Mutating an antibody Fv against YjcQ

The target is the YjcQ protein from Coriobacteriia: MANDDMHVIMYKILAYLYDCMKKGEEPQNSMISYDSDLLGIPAAYWNQIMAQMVELGLVKGIAVRYYDNSPTVLISKPYVTLEGVQFMQENSMMSKALKFLKESKAALPFI

The starting Fv, numbered sequentially along each chain, is: VH: QVQLEQSGAEVKKPGSSVKVSCKASGPTSDDSILSWVRQAPGQGLEWMGRINEYSGNPNYAQKFQGRVTFTADKSTATSYMELRSLKSEDTAVYYCARDGIDSFIPDFAVWGLGTTVTVSS VL: DIVMTQSPLSLPVIPGEPASISCRSSQSHYRYNVDIFPDWYLQKPGQSPQLLIYLTSNRASGVPDRFSGSGSGTDFTLTISRVEAEDVGVYYCLQDLQSPGVTFGGGTKLEIK

This is the structural model for those sequences.
């Protein structure tokens, strides 16, 4: 896997949101922005990932808008759903993404 | 600090055209969307459509399809709305507004002051 | 296409008392699992609309905390906990889908009684 793999990016977002939920803290926009230190990916790619996570029901509190079949998301008060937590814990690609992150020694306090 | 400066009031005869300008002052992004909204006297807000100022691609509300043209001139940071075949019902204040720019900045947070267009014989 | 229906059309209020404005959408989703997140605007007499609340419940910068937004599904509410004289104007809800477009509510005129 690579640092910009879709499943790695999804895992980082889900794990961060879940950590905020467990701590009773509001997520910071700066942590989940496409240009954040956590993510560091192109905006168009980030919008595709976020829109798919919303449409799969893994996260809520994110508006999705389409212009010529290209999504643009607007962040309201984002949170992970029960389905998102189950996906993060049970999906085989999420397990591979976690293994990749641990092996790459990414210093992420919520993982 | 982004401001939208609109052209001055106009009085037009039925059957003519009007072209309203909207100039951005201050910092802007390369992929900017501008909406046009009108308000007839004593009435609500009516969306006319939008233009991607970078690509020049417009999206018109169905009611105005065929009667309105949006253009953008990147060299002057100025966009234009032209409404043709004017009727008395087109008497309104015409606004430009910034929309759809950023996932963390709200749409329609910045509006022009409006341009009054009066259509009378 | 989504239709946004506001009520009431006119709202006379005594200063210091609360006010509540309703916005109802014709549908709760426009794509599978994609919810509707309306914005709220105030147009003071003789002025352009100004943003109050975005994405259902977020206050815009500089907006007093007496303004709050809530709702989900098809039903959304703007609440003013204590109306002040400066709050006079017409309130609009708005849903922006970018495609196929933007839908405004019909407006609610707030007046001091």

All structures and binding outcomes here are computational predictions, and none has been measured.

The first variant is VH S103Y, in CDR-H3, where serine rests against target W46 and hydrogen bonds to the target backbone at V73 and I75. It is predicted to bind far worse than the starting design and is dropped. No reliable pose emerges, so poor accommodation of the ring in this background is only a guess.

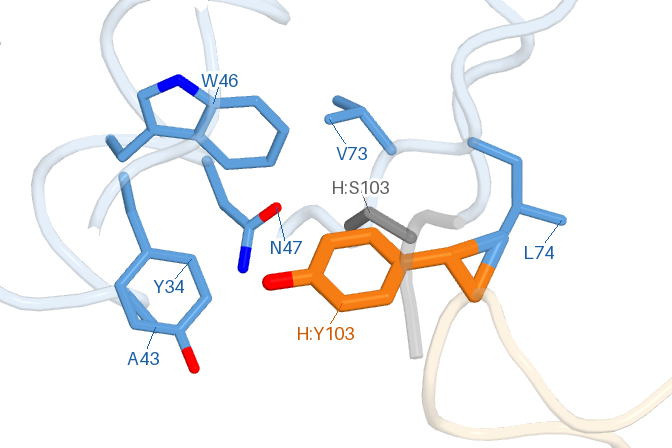
VH S103Y near target Y34, W46 and V73, with the old side chain gray, the new one orange and target residues blue. In every panel, a dashed line is a polar contact in that particular model; the description keeps to bonds found in a majority of the models.

The same serine becomes glycine in VH S103G, paired with VL Y32H in CDR-L1, where tyrosine only grazes target E55. This variant is a better predicted binder, and both mutations are kept. Histidine likewise grazes E55, while glycine gives up the serine's contacts and just brushes target L74. Neighboring VH F104 loses its packing too, so the contacts do not explain the gain.

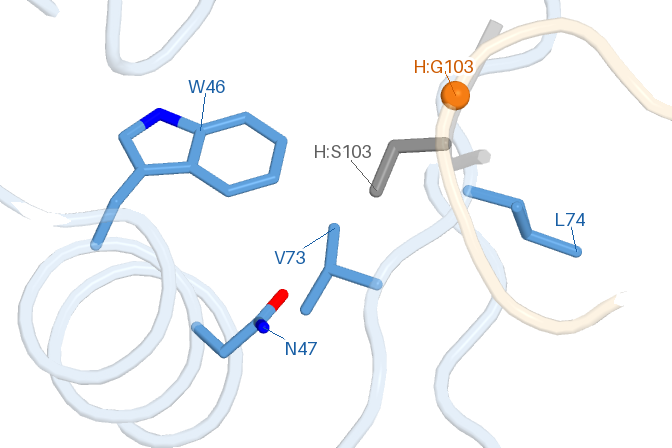
VH S103G beside target W46, V73 and L74.

VL R31N and VL F37I both alter CDR-L1, where the arginine lies against target Y66 and the phenylalanine covers target G61, I62, A63 and S76. The pair is predicted to bind far worse than the best design so far. Asparagine makes no lasting contact and isoleucine reaches only A63, although VH picks up contacts with target Y67 and D68. Losing the flat ring over that strand is a plausible cause, but neither mutation is isolated.

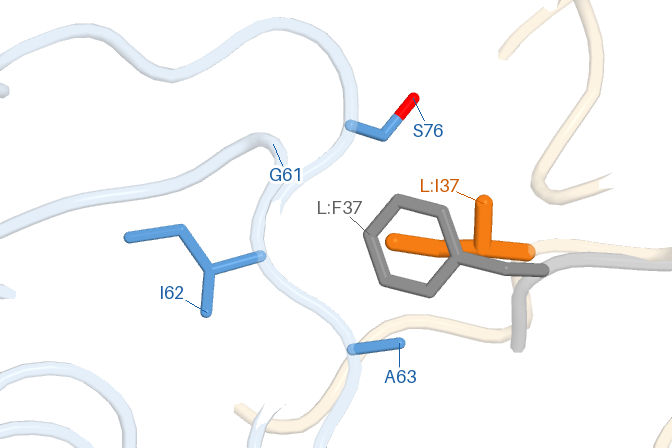
VL F37I with target G61, I62, A63 and S76.

VL P38V replaces a CDR-L1 proline that has no stable contact with the target. The variant is predicted to bind better and becomes the best design so far. Valine makes no stable contact either, but VL V34 now packs against target V64, and the backbone of VL S57 hydrogen bonds to target K77. The effect is probably indirect, with the loop settling differently once free of proline's constraint.

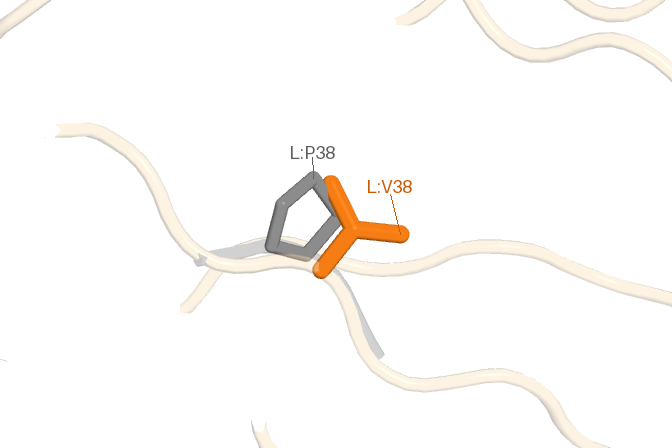
VL P38V, with no target residue near enough to draw.

Next, VL F37A removes the ring covering target G61 to A63 and S76, while VL L55F replaces a CDR-L2 leucine that touches target L74 and S76 and hydrogen bonds to S76 through its backbone. The result is a far poorer predicted binder. Alanine loses touch with the target, and the new phenylalanine lies on target A63, R65 and L74, leaving S76. The VL S57 bond to target K77 also goes. A ring at VL 55 apparently cannot stand in for one at VL 37.

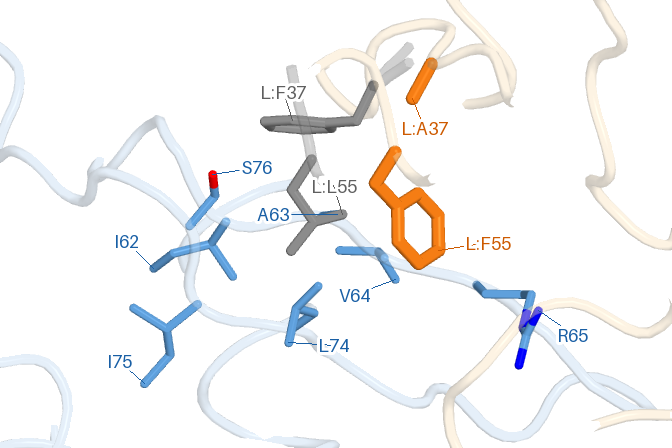
VL L55F and VL F37A around target A63, R65, L74 and S76.

VH F104W enlarges a CDR-H3 residue that skims target S33 and L74, and VL V34T puts a hydroxyl on a side chain resting against target V64. Together they are predicted to bind far worse. Tryptophan packs against target N29, I32 and I75, and threonine bonds to the V64 backbone, but the pose shifts. VL R31 loses target E55 and Y66, and VL N33 no longer packs against E55. The new contacts seem to come at the expense of CDR-L1's seating.

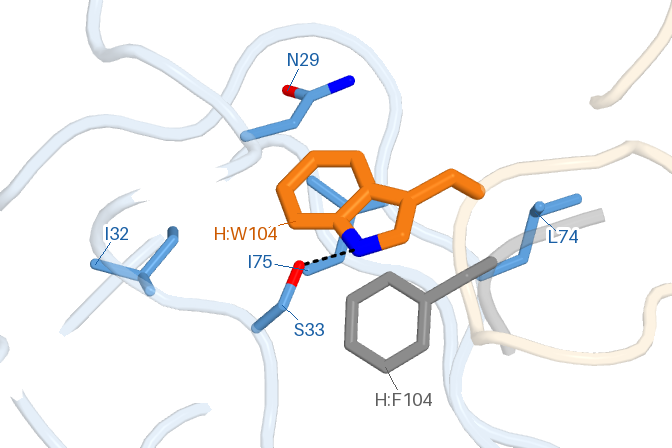
VH F104W near target N29, I32 and I75, with the old binder laid onto the new pose.

VL N58T changes a CDR-L2 asparagine hydrogen bonded to target S76, and VL Q98R changes a CDR-L3 glutamine lying on target Y66. This variant is a poorer predicted binder. Threonine loses the bond, and arginine sits against target R65, putting like charges together. Either could outweigh the new backbone bonds from VL S99 to target Y66 and from VH N57 to target Y67.

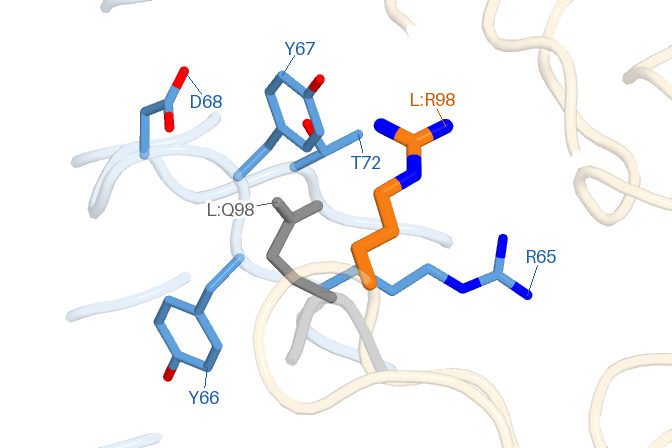
VL Q98R beside target R65, Y66 and Y67.

VH G103Y replaces the glycine that brushes target L74, while VL Q98G removes the glutamine side chain from target Y66. The combination is predicted to bind better, and both mutations are carried forward. Tyrosine hydrogen bonds to target S33 and D35 and packs against target S33, Y34 and I75. The new glycine makes only glancing contact, but VL L97 and S99 now pair with the backbone of target Y66, perhaps because CDR-L3 can bend more freely. Tyrosine at VH 103 fared badly in the starting design, so its value appears to depend on the VL mutations now accompanying it.

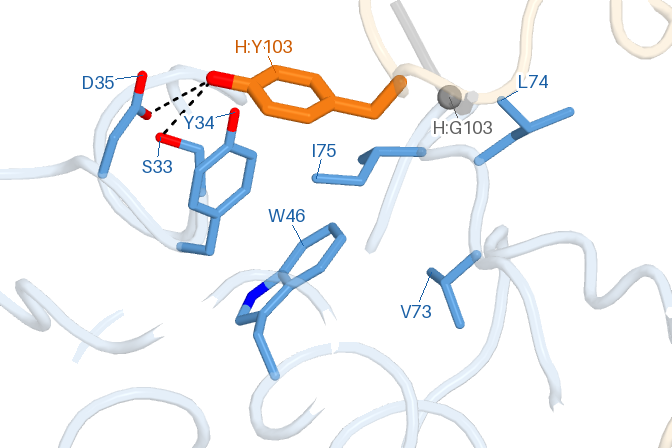
VH G103Y among target S33, Y34, D35 and I75.

VH I101L alters a CDR-H3 residue with no persistent target contact, and VL L55I alters the leucine on target L74 and S76. The variant is predicted to bind worse than the best design so far. VH 101 stays out of contact. The new isoleucine keeps the packing and adds target A63, but its backbone bond to S76 is gone, as is the packing of VL F37 there. Branching closer to the backbone may disturb the fit around this serine.

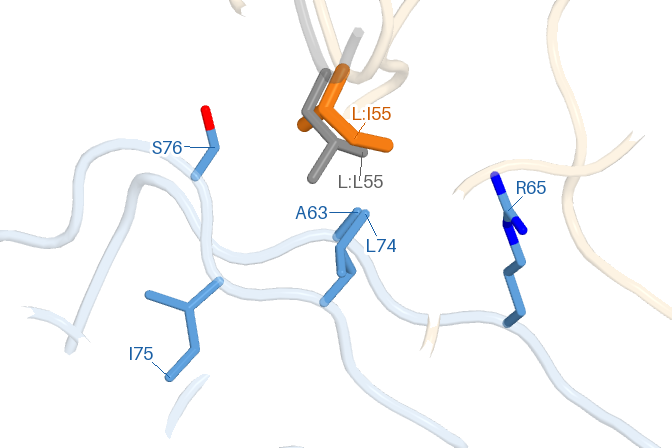
VL L55I with target A63, L74 and S76.

VH I101K puts a charge at that same noncontacting position, alongside VL R31S, which removes an arginine that forms a salt bridge with target E55 and leans on target Y66. The pair is predicted to bind about as well and is not adopted. Lysine finds no steady partner and serine scarcely reaches Y66, suggesting that the salt bridge contributes little overall.

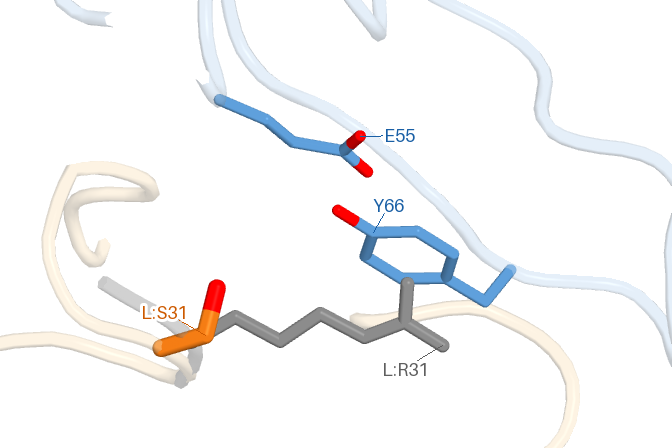
VL R31S near target E55 and Y66.

In CDR-H2, VH R50Q replaces an arginine that packs against and hydrogen bonds to target Y67. It comes with VL L55N, at the leucine touching target L74 and S76. This makes a poorer predicted binder. Glutamine keeps the Y67 packing without the bond, and asparagine holds S76 but lets go of L74. VL S99 also loses its bond to the backbone of target D68. Contacts gained elsewhere apparently cannot repay the lost hydrogen bonding and hydrophobic packing.

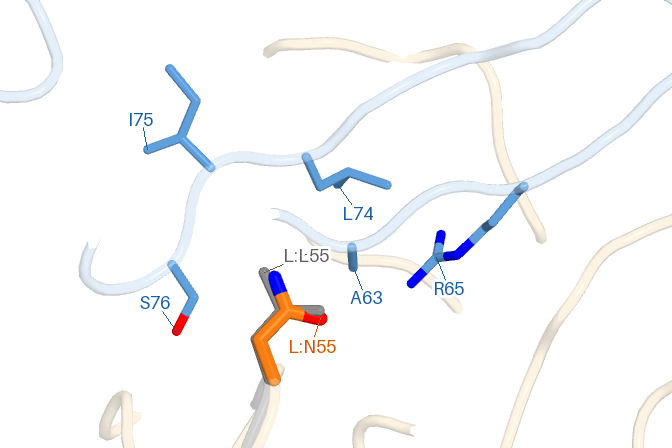
VL L55N beside target L74, I75 and S76.

VL R31M, on its own, replaces the arginine spanning target E55 and Y66. Predicted binding is essentially unchanged, and arginine stays. Methionine preserves the Y66 packing with no charge, which is more direct evidence that the salt bridge is dispensable.

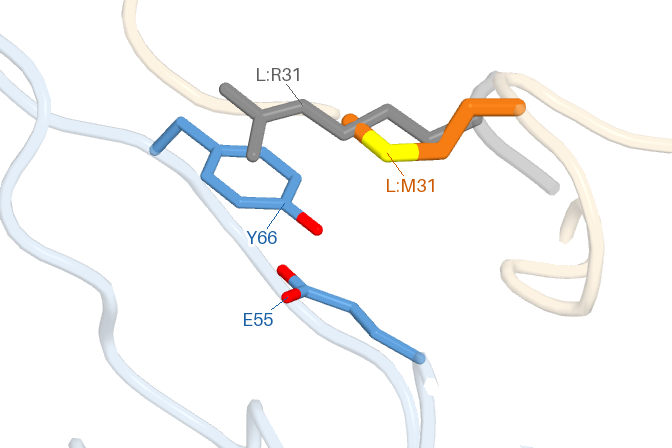
VL R31M with target E55 and Y66.

VH D102F swaps a CDR-H3 aspartate that has no settled contact for an aromatic ring. The variant is neither a better nor a poorer predicted binder, and it is set aside. Phenylalanine does reach target Y34, but that packing seems to add little.

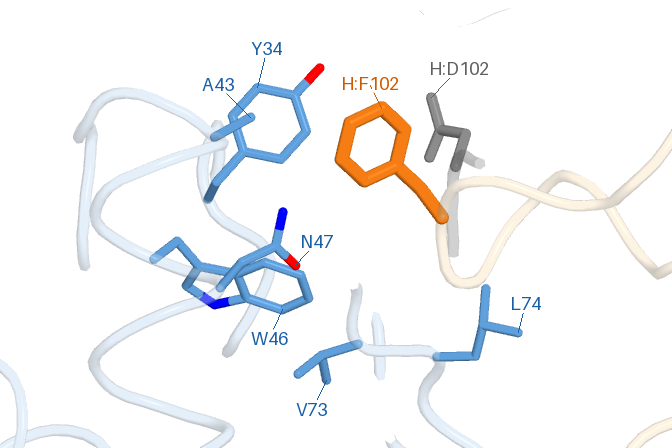
VH D102F near target Y34, W46 and V73.

VL N33K replaces a CDR-L1 asparagine that bonds to the backbone of target E55 and packs against target E55 and G57. With it, VL F37Y adds a hydroxyl to the ring over target G61 to A63 and S76. The variant is predicted to bind worse. Lysine retains only G57, while tyrosine keeps the strand packing and bonds to the backbone of target G61 and I62 but loses S76. The cost could lie at E55, at S76 or at both.

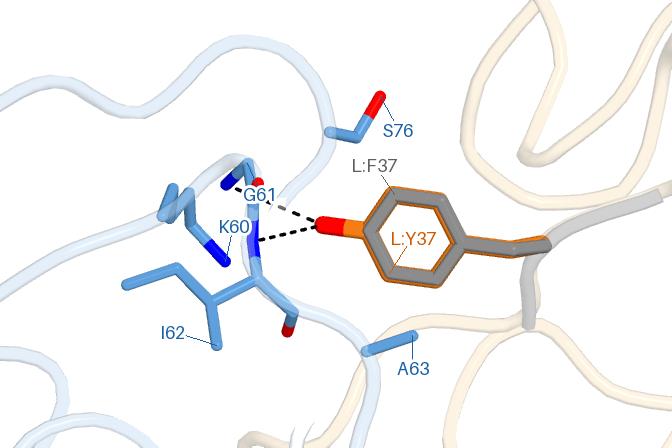
VL F37Y with target G61, I62, A63 and S76.

VL R31Y puts a ring in place of the arginine that contacts target E55 and Y66. It is predicted to bind about as well as the best design so far, which is retained. Tyrosine packs against E55, giving up both the salt bridge and the Y66 packing, so this position appears tolerant of quite different side chains.

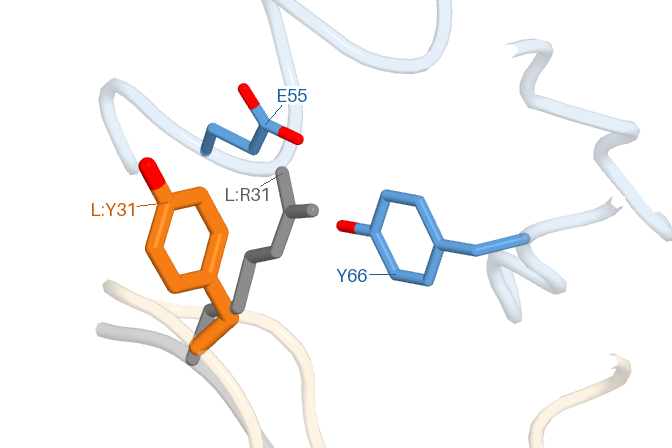
VL R31Y beside target E55 and Y66.

The best design overall carries VH S103Y with VL Y32H, P38V and Q98G. It has a confidently modelled interface and is predicted to bind far better than the start: VH: QVQLEQSGAEVKKPGSSVKVSCKASGPTSDDSILSWVRQAPGQGLEWMGRINEYSGNPNYAQKFQGRVTFTADKSTATSYMELRSLKSEDTAVYYCARDGIDYFIPDFAVWGLGTTVTVSS VL: DIVMTQSPLSLPVIPGEPASISCRSSQSHYRHNVDIFVDWYLQKPGQSPQLLIYLTSNRASGVPDRFSGSGSGTDFTLTISRVEAEDVGVYYCLQDLGSPGVTFGGGTKLEIK

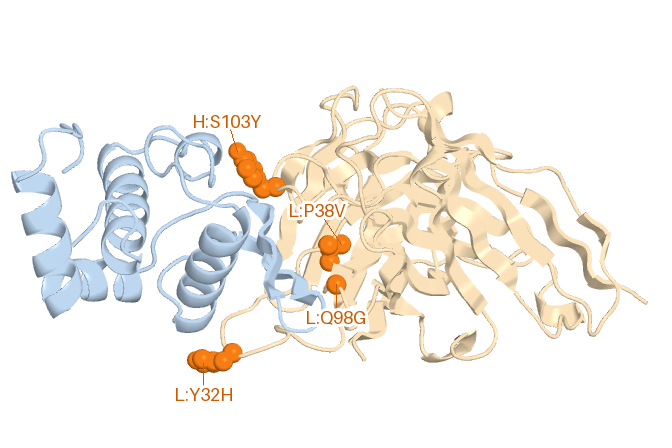
The final complex, with the target pale blue, the binder pale orange and side chains that differ from the start as orange spheres.

The predictions favor a binder that follows the target from G61 to D68 while covering L74 to K77. That means phenylalanine at VL 37 over target G61 to A63, valine at VL 34 on target V64, and leucine at VL 55 on target L74 and S76. Around them, VL N33, VL N58 and VH R50 hydrogen bond to target E55, S76 and Y67, respectively. Every variant altering one of these binder residues is a poorer predicted binder, though each carries a second mutation. Aspartates at VL 35, VL 96 and VH 107, never varied, complement target K60 and R65.

The predictions also favor valine over proline at VL 38 and, in this background, glycine at VL 98 together with tyrosine at VH 103. In that combination CDR-L3 pairs with the backbone of target Y66, and CDR-H3 reaches target S33 to D35. VL 31 accepts several kinds of side chain, and VH 102 accepts a ring. The changes to avoid appear to be a positive charge beside target R65, a smaller side chain at VL 37, anything that loosens the contacts with target S76, and new contacts that displace CDR-L1.